The target was a DUF1569 domain-containing protein from Flavobacteriaceae, or possibly one domain of it: MKSIFEKDAYQEITNRLNNLTSQNKAKWGKMNVTEMLSHCRKPFEVALQEVTIEKPNIVMRLLFKMVSPSLYNDKPWKQGLPTAKEFIEHIDNSAFEAQKNLLKSKIEQISQSEAFFKPSKVHPYFGKFNSEQWGKSFYKHLDHHFRQFGV

The starting design was an 89-residue minibinder: SPEFRSFSPLEQSIILAVGEAMRRYLAGEISALELLAIVDEQLSQVPPGSPFARQVLEAIEVFFDMFGDLTAEEKRALQRLLRKWRDPN

Folding the sequences together gives this model.
């Protein structure tokens, strides 16, 4: 899996984002393209500690730790995996350019933040990641949703 | 882990079985209905409404909120599972 902290991966992601338009349609799931842009930004805000989320119970932490390799491994997620309903904002598509610019800015911030993810930072649900695992998880999440919208 | 070892052997086996089923669901190897059936079978081994059962059910709810877009049938199956093991009355 590529990492967003690698220059080539950052450039690839940026180029794919630049090719996105308000007319792109989801190949699966219920989001419009503008909602997808906002959805992709939220995990970065959590990871940068700009927002807080509810702490998981002990059983949830153990279960989600068992699935955590799925966030950064080379195995693609099942096509048709939708976005969690709680994390989808209902956003009118007229906000496309604003949401595209917000995501572009956040991706740039993340790509320059490798030192923030060293030493290993704890994911609230999936446990402790090293910087390589963080960078891979960010790329994998973006790659999944960009493919969802044909870019 | 110390947290994992704090659970009984039975509870440990349930965590492992549910976690493996969650991995298989993400890989597309099993359906949401198959995952829910595994959870139902595993929770039959513990008291309904127990703190452990409630924590497993909360994890399944959050997991599907993150990774699932359940059909109407699958949502009904989830609600039946929740009523059965979280709120047995």
């Amino acid at each position: 899996m590529k990492s967003i902290f690698e220059k080539d991966a950052y450039q690839e992601i940026t180029n794919r984002l630049n090719n996105l338009t308000s007319q792109n349609k989801a190949k699966w799931g219920k989001m419009n393209v503008t909602e997808m842009l906002s959805h992709c930004r939220k995990p970065f805000e959590v990871a940068l500690q700009e927002v807080t989320i509810e702490k998981p119970n002990i059983v949830m932490r153990l279960l989600f730790k068992m699935v955590s390799p799925s966030l950064y491994n080379d195995k693609p997620w099942k096509q048709g995996l939708p976005t969690a309903k709680e994390f989808i904002e209902h956003i009118d598509n007229s906000a496309f350019e604003a949401q595209k610019n917000l995501l572009k800015s956040k991706i740039e911030q993340i790509s320059q933040s490798e030192a923030f993810f060293k030493p290993s930072k704890v994911h609230p649900y999936f446990g402790k990641f090293n910087s390589e695992q963080w960078g891979k998880s960010f790329y994998k999440h973006l790659d999944h949703h960009f493919r969802q919208f044909g870019v | 882990s110390p947290e994992f070892r704090s659970f009984s052997p039975l509870e440990q086996s349930i965590i492992l079985a549910v976690g493996e089923a969650m991995r298989r669901y993400l890989a597309g190897e099993i359906s949401a209905l198959e995952l829910l059936a595994i959870v139902d079978e595993q929770l039959s081994q513990v008291p309904p409404g127990s703190p452990f059962a409630r924590q497993v059910l909360e994890a399944i709810e959050v997991f599907f909120d993150m990774f699932g877009d359940l059909t109407a049938e699958e949502k009904r199956a989830l609600q039946r599972l929740l009523r059965k093991w979280r709120d047995p009355n």

The site centred on a hydrophobic helical stretch of the target comprising I58, V59, M60, L62, L63, F64, M66 and V67. Binder helices 1, 2 and 4 gathered around it, and the end of helix 4 reached the target loop residues Y125 and F126. All structures and outcomes here were computed, and none came from a binding measurement. Each variant was built on and compared with the best design so far, called the reference.

## Variant 1: F7H, P9E, G68S

F7H, P9E and G68S left the modelled interface essentially unchanged and were not retained. In a binder loop, F7 had rested against target I58, V59 and L62, whereas the more polar histidine reached only I58. Binder positions 9 and 68 made little or no contact. A new salt bridge between binder E29 and target K75 may have offset the lost packing.

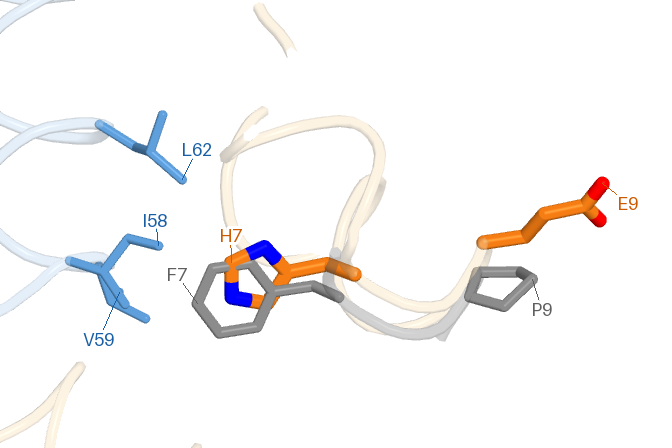
F7H and P9E near target I58, V59 and L62, with old side chains in gray, new ones in orange and target residues in blue. These views use one predicted model apiece and draw its polar contacts as dashes; the text goes by what most predictions agree on, which may be fewer bonds.

## Variant 2: I15L, F63V

With I15L and F63V, the modelled interface held level, and the reference stayed. Binder position 15, in helix 2, exchanged target L62 for L63, while the smaller valine in helix 4 still met target F64. Both positions appeared to tolerate another hydrophobic side chain.

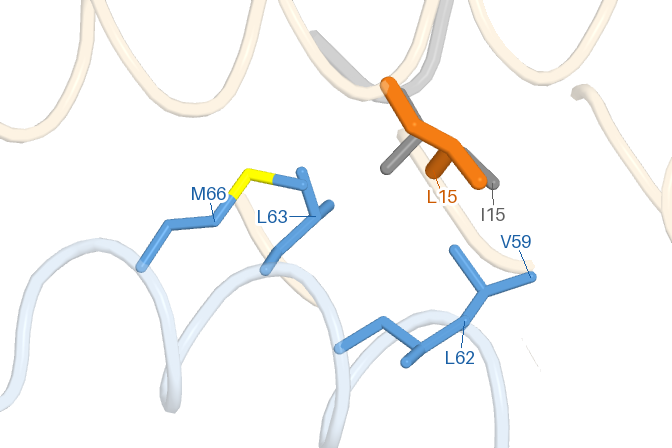
I15L beside target V59, L62, L63 and M66.

## Variant 3: F7R, L70Q

The loop mutations F7R and L70Q improved the modelled interface, and this variant became the reference. Arginine only grazed the target patch that phenylalanine had covered, and binder position 70 had no stable contact before or after. Elsewhere, binder Y25 and L26 engaged target K78, and binder A27 met target K75. Contacts at the mutated positions did not explain the gain.

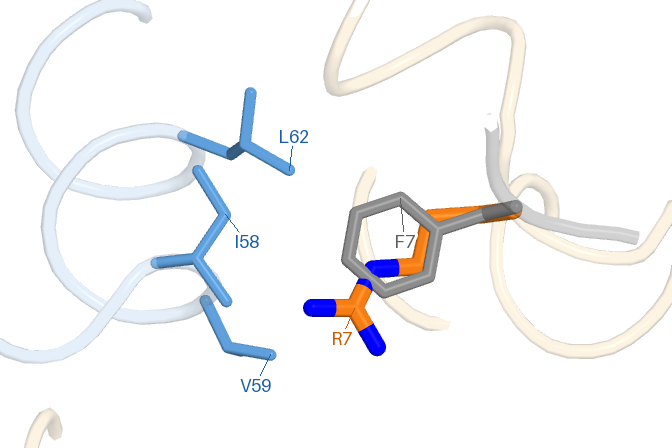
F7R with target I58, V59 and L62.

## Variant 4: G19W

G19W caused the modelled interface to deteriorate sharply and was discarded. The glycine in binder helix 2 had lain just within reach of target L63, M66 and V67. With tryptophan, the binder could not be placed reliably, probably because the closely approaching helices left no room for an indole ring.

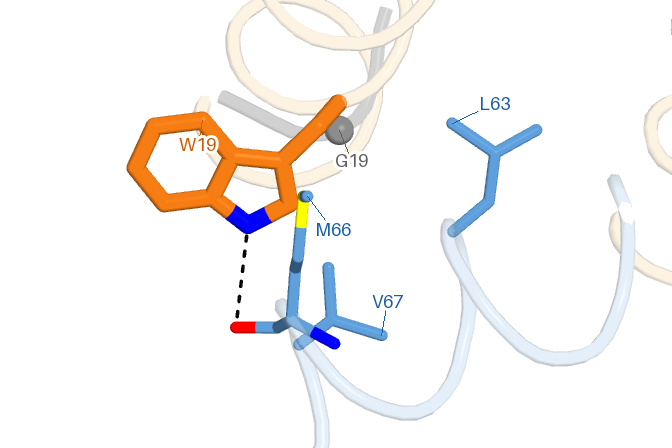
G19W with target L63, M66 and V67.

## Variant 5: R23M

After R23M, the modelled interface was much the same, so arginine was kept. In binder helix 2, it had lain against target M66 and hydrogen-bonded to that residue's backbone. Methionine lost the bond but touched both M66 and V67 of the target, apparently an even exchange of polar for nonpolar contact.

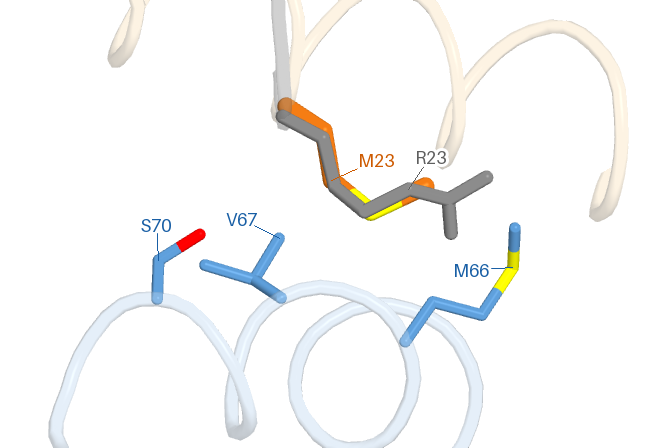
R23M near target M66, V67 and S70.

## Variant 6: V18I, Y25Q, E58D

Combining V18I, Y25Q and E58D made no clear difference to the modelled interface, and the reference stood. In binder helix 2, isoleucine preserved the contact with target L63, while glutamine gave up the tyrosine's packing against target K78 and L81. In helix 4, the shorter aspartate lost the hydrogen bond to target N57. Gains elsewhere, including a salt bridge from binder E3 to target R61, may have compensated.

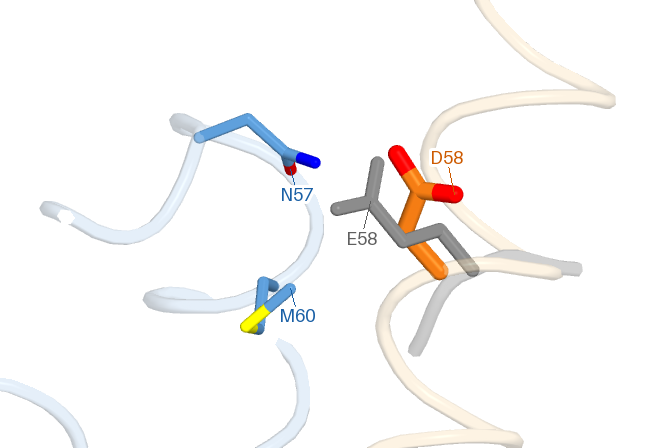
E58D beside target N57 and M60.

## Variant 7: Y25Q, A59V

When Y25Q was paired with A59V, the modelled interface deteriorated, and the pair was dropped. In binder helix 4, alanine had touched only target M60, while valine also reached target V59, L63 and F64. Helix 2, however, lost packing against target M66, K78 and L81. That loss may have outweighed the added contact, although Y25Q had been tolerated in variant 6.

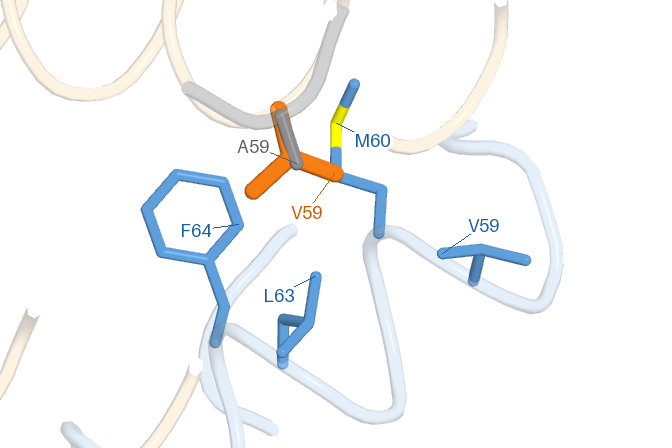
A59V among target V59, M60, L63 and F64.

## Variant 8: P51E, A59V, M66Y

P51E, A59V and M66Y, all in helix 4, together improved the modelled interface and were carried forward. Binder position 51 stayed clear of the target, and valine again broadened the hydrophobic contact. The binder's methionine had lain against target F64, A84, Y125 and F126. Tyrosine kept F126 and reached target P43, L71 and H141, while its backbone hydrogen-bonded to target H39 and H141. The ring plausibly seated the helix end beside these histidines, but its contribution was not isolated.

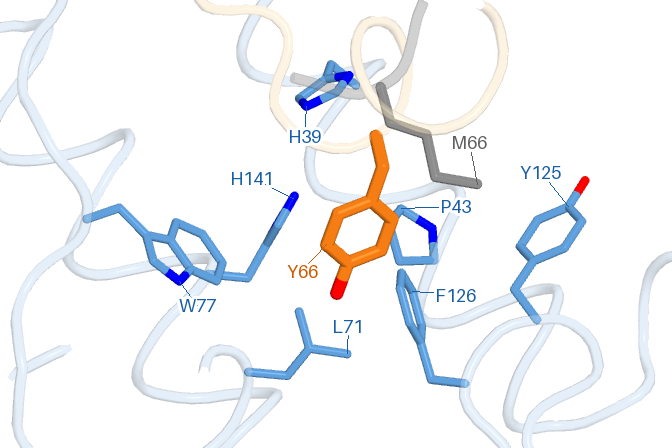
M66Y with target H39, P43, L71, F126, H141 and their neighbours.

## Variant 9: V18T, E29K, V59A

Under V18T, E29K and V59A, the modelled interface deteriorated markedly, and none was kept. Binder T18 still met target L63, but brought a hydroxyl to a nonpolar surface, and binder loop position 29 had no lasting contact in either form. Alanine retained only target M60, while binder Y66 lost target H39 and P43. Poorer hydrophobic packing was a likely contributor.

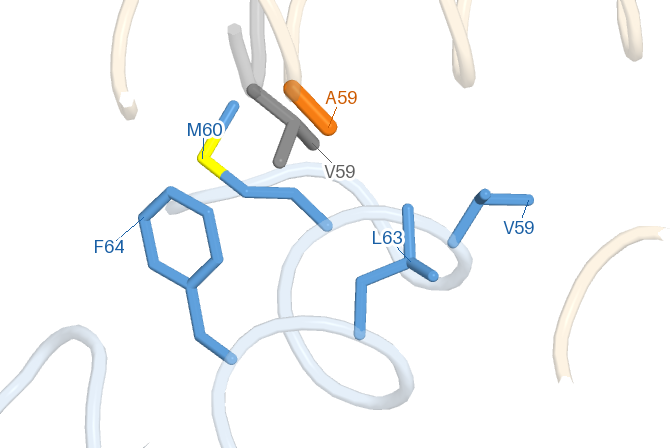
V59A among target V59, M60, L63 and F64.

## Variant 10: V56W

V56W alone made the modelled interface deteriorate severely and was rejected. The valine in binder helix 4 had only brushed target V59, and the variant yielded no dependable model of the complex. Tryptophan may have crowded either the target helix or the binder's own core.

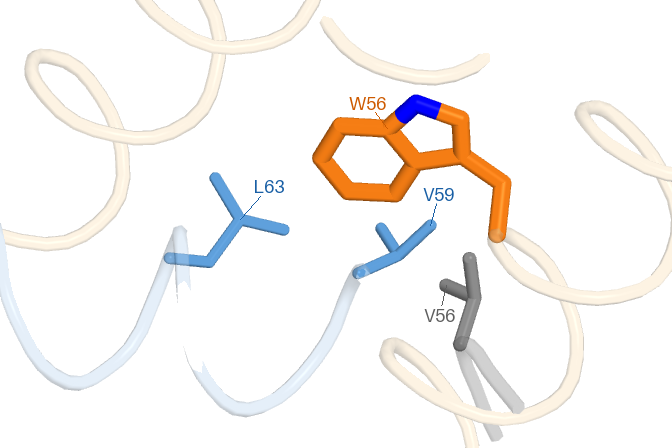
V56W near target V59 and L63.

## Variant 11: V59A, Y66M

With the reversions V59A and Y66M, the modelled interface deteriorated, so the reference remained. Alanine again touched only target M60. Methionine returned to target F64, Y125 and F126 without the backbone bonds to H39 and H141, and binder F67 and D69 lost hydrogen bonds to target H145 and W28, respectively. Because binder E51 was still present, the result supported the valine and tyrosine as a pair, without separating them.

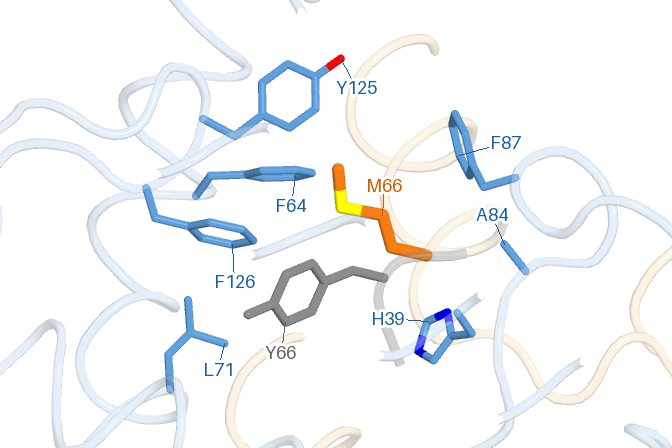
Y66M with target H39, F64, L71, Y125, F126 and nearby residues.

## Variant 12: A32L, Q55R

A32L and Q55R were followed by a steep deterioration of the modelled interface and were set aside. Binder position 32, in helix 3, remained off the target, and arginine in helix 4 lay against target N57 and V59 as glutamine had. These contacts offered little explanation, although binder Y66 again lost target H39 and P43.

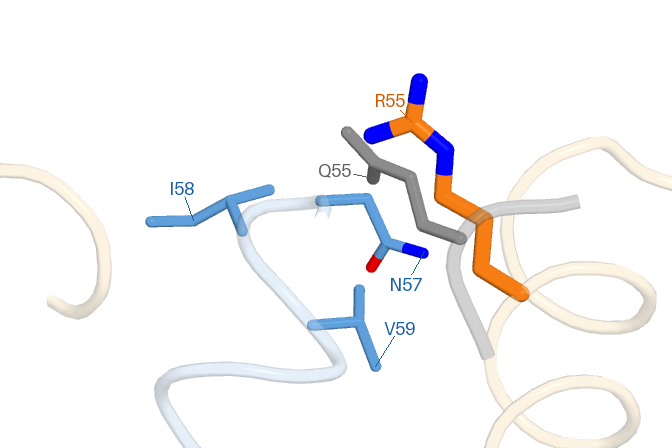
Q55R beside target N57, I58 and V59.

## Variant 13: K75D

The charge reversal K75D improved the modelled interface and entered the reference. In binder helix 5, lysine had lain against target K30, bringing like charges together. Aspartate kept the contact and formed a salt bridge. As this was the only mutation, charge complementarity was the most likely reason for the gain.

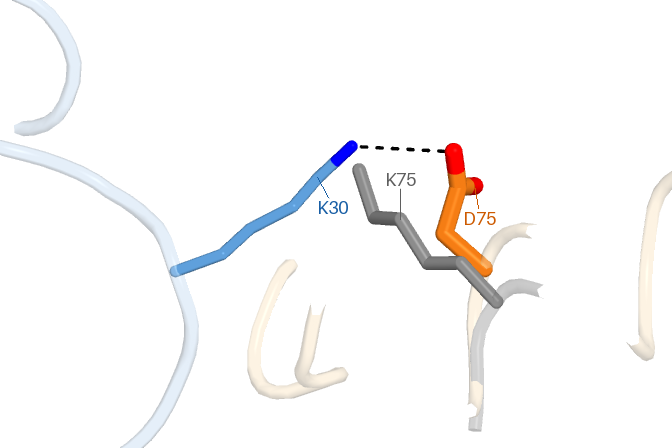
K75D next to target K30.

## Variant 14: L26Q, V62L, T71M

On introducing L26Q, V62L and T71M, the modelled interface deteriorated greatly, and the reference was retained. Binder position 26, in helix 2, traded a backbone hydrogen bond with target K78 for a side-chain bond to target S70. Binder L62 gained target M60 but lost Y125, and binder loop position 71 moved from target L81 to G80. Binder Y66 and F67 also lost contacts, suggesting that the end of helix 4 had been disturbed.

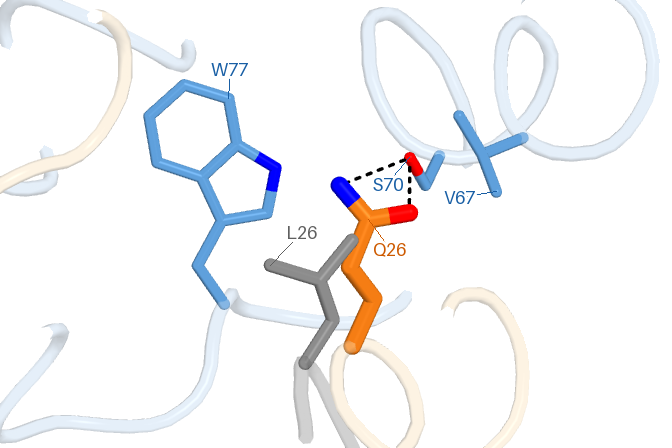
L26Q near target V67, S70 and W77.

## Variant 15: G19F, I30E, A32M

G19F, I30E and A32M produced a large deterioration in the modelled interface and were not adopted. Phenylalanine pressed against target M66 and V67, which glycine had only skimmed, while binder E30 and M32 scarcely reached target K78. Hydrogen bonds from the binder backbone to target H141 and H145 disappeared. As with G19W, bulk at position 19 may have prevented a close fit, although the other mutations could have contributed.

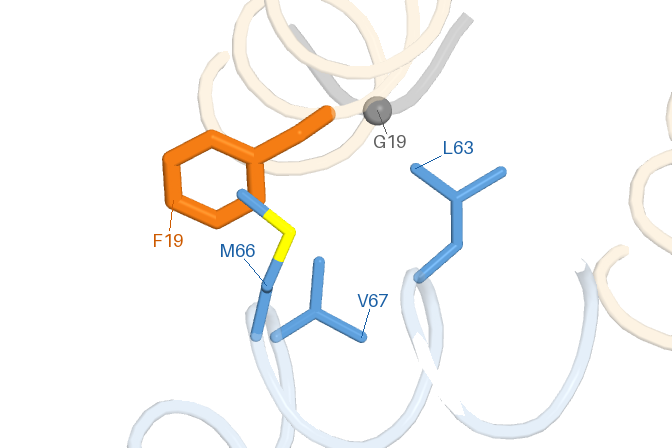
G19F with target L63, M66 and V67.

## Variant 16: F4L, M22Y, Y66V

With F4L, M22Y and Y66V, the modelled interface deteriorated drastically, and the variant was discarded. In the reference, binder F4 had covered target L62, binder M22 had nestled among target L63, F64 and V67, and binder Y66 had sat by the histidines. No trustworthy arrangement emerged for the variant. Crowding at position 22 and loss of the ring at 66 were both plausible causes.

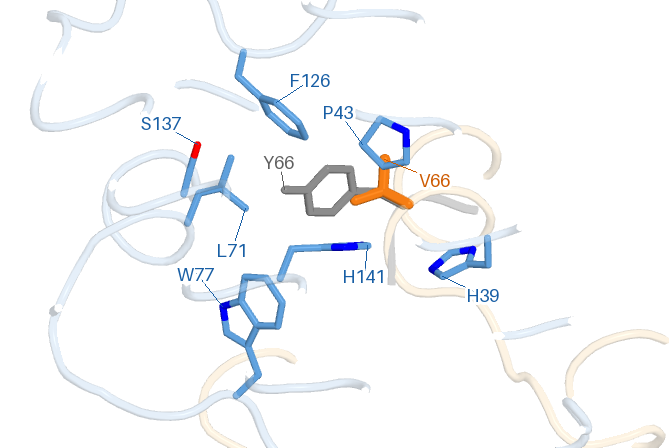
Y66V, laid onto the earlier design's pose, with target H39, P43, L71, W77, F126, S137 and H141.

## Variant 17: S31E, A32W, D69K

S31E, A32W and D69K made the modelled interface deteriorate substantially and were not kept. Binder E31 gained a salt bridge to target K78, and binder W32 made no stable contact. The binder loop residue D69 had hydrogen-bonded to target W28 and H144. Lysine lost both bonds and lay near the like charge of target K78 as the binder shifted position. Removing the carboxylate probably cost more than the new salt bridge returned.

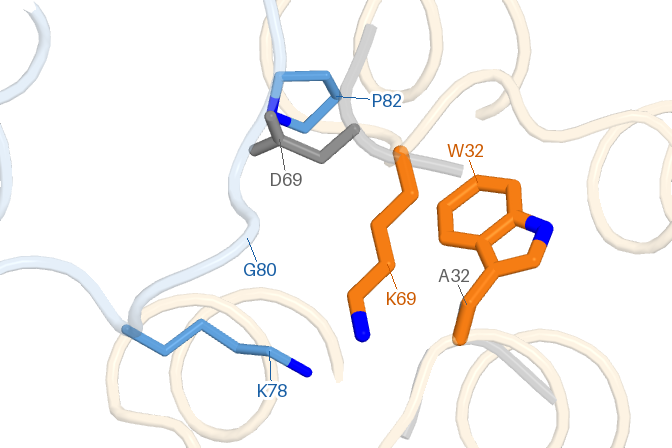
D69K and A32W, with the old binder laid onto the new pose, near target K78, G80 and P82.

## Final design

The best design was variant 13, which carried F7R, P51E, A59V, M66Y, L70Q and K75D. Its modelled interface was confidently predicted and greatly improved over the start.

Its sequence was: SPEFRSRSPLEQSIILAVGEAMRRYLAGEISALELLAIVDEQLSQVPPGSEFARQVLEVIEVFFDYFGDQTAEEDRALQRLLRKWRDPN

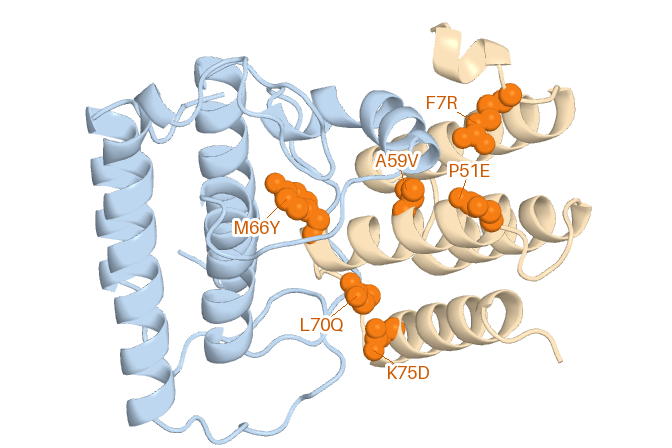
The whole final complex, with the target in pale blue, the binder in pale orange and side chains that differ from the start as orange spheres.

## What the predictions favored

The predictions favored a nonpolar binder face around the target stretch from V59 to V67. Binder F4, I15, V18, M22, F52, V59, V62 and F63 supplied it, and hydrophobic replacements at 15, 18 and 63 were tolerated. Valine at binder position 59 was favored together with tyrosine at 66, whose ring lay against target P43, L71, F126 and H141.

Beyond that face, the preferred design made polar contacts. The backbone of binder Y66 and F67 bonded to target H39, H141 and H145, and binder D69 offered a short hydrogen-bonding side chain to target W28 and H144. An acidic residue at binder position 75, opposite target K30, was the only gain traced to a single mutation.

The predictions argued most directly against bulky aromatics at binder positions 19 and 56, where glycine and valine fitted despite making little contact. On the less certain evidence of combined mutations, they also disfavored lysine at 69 and changes that loosened the end of helix 4 from the target's histidines.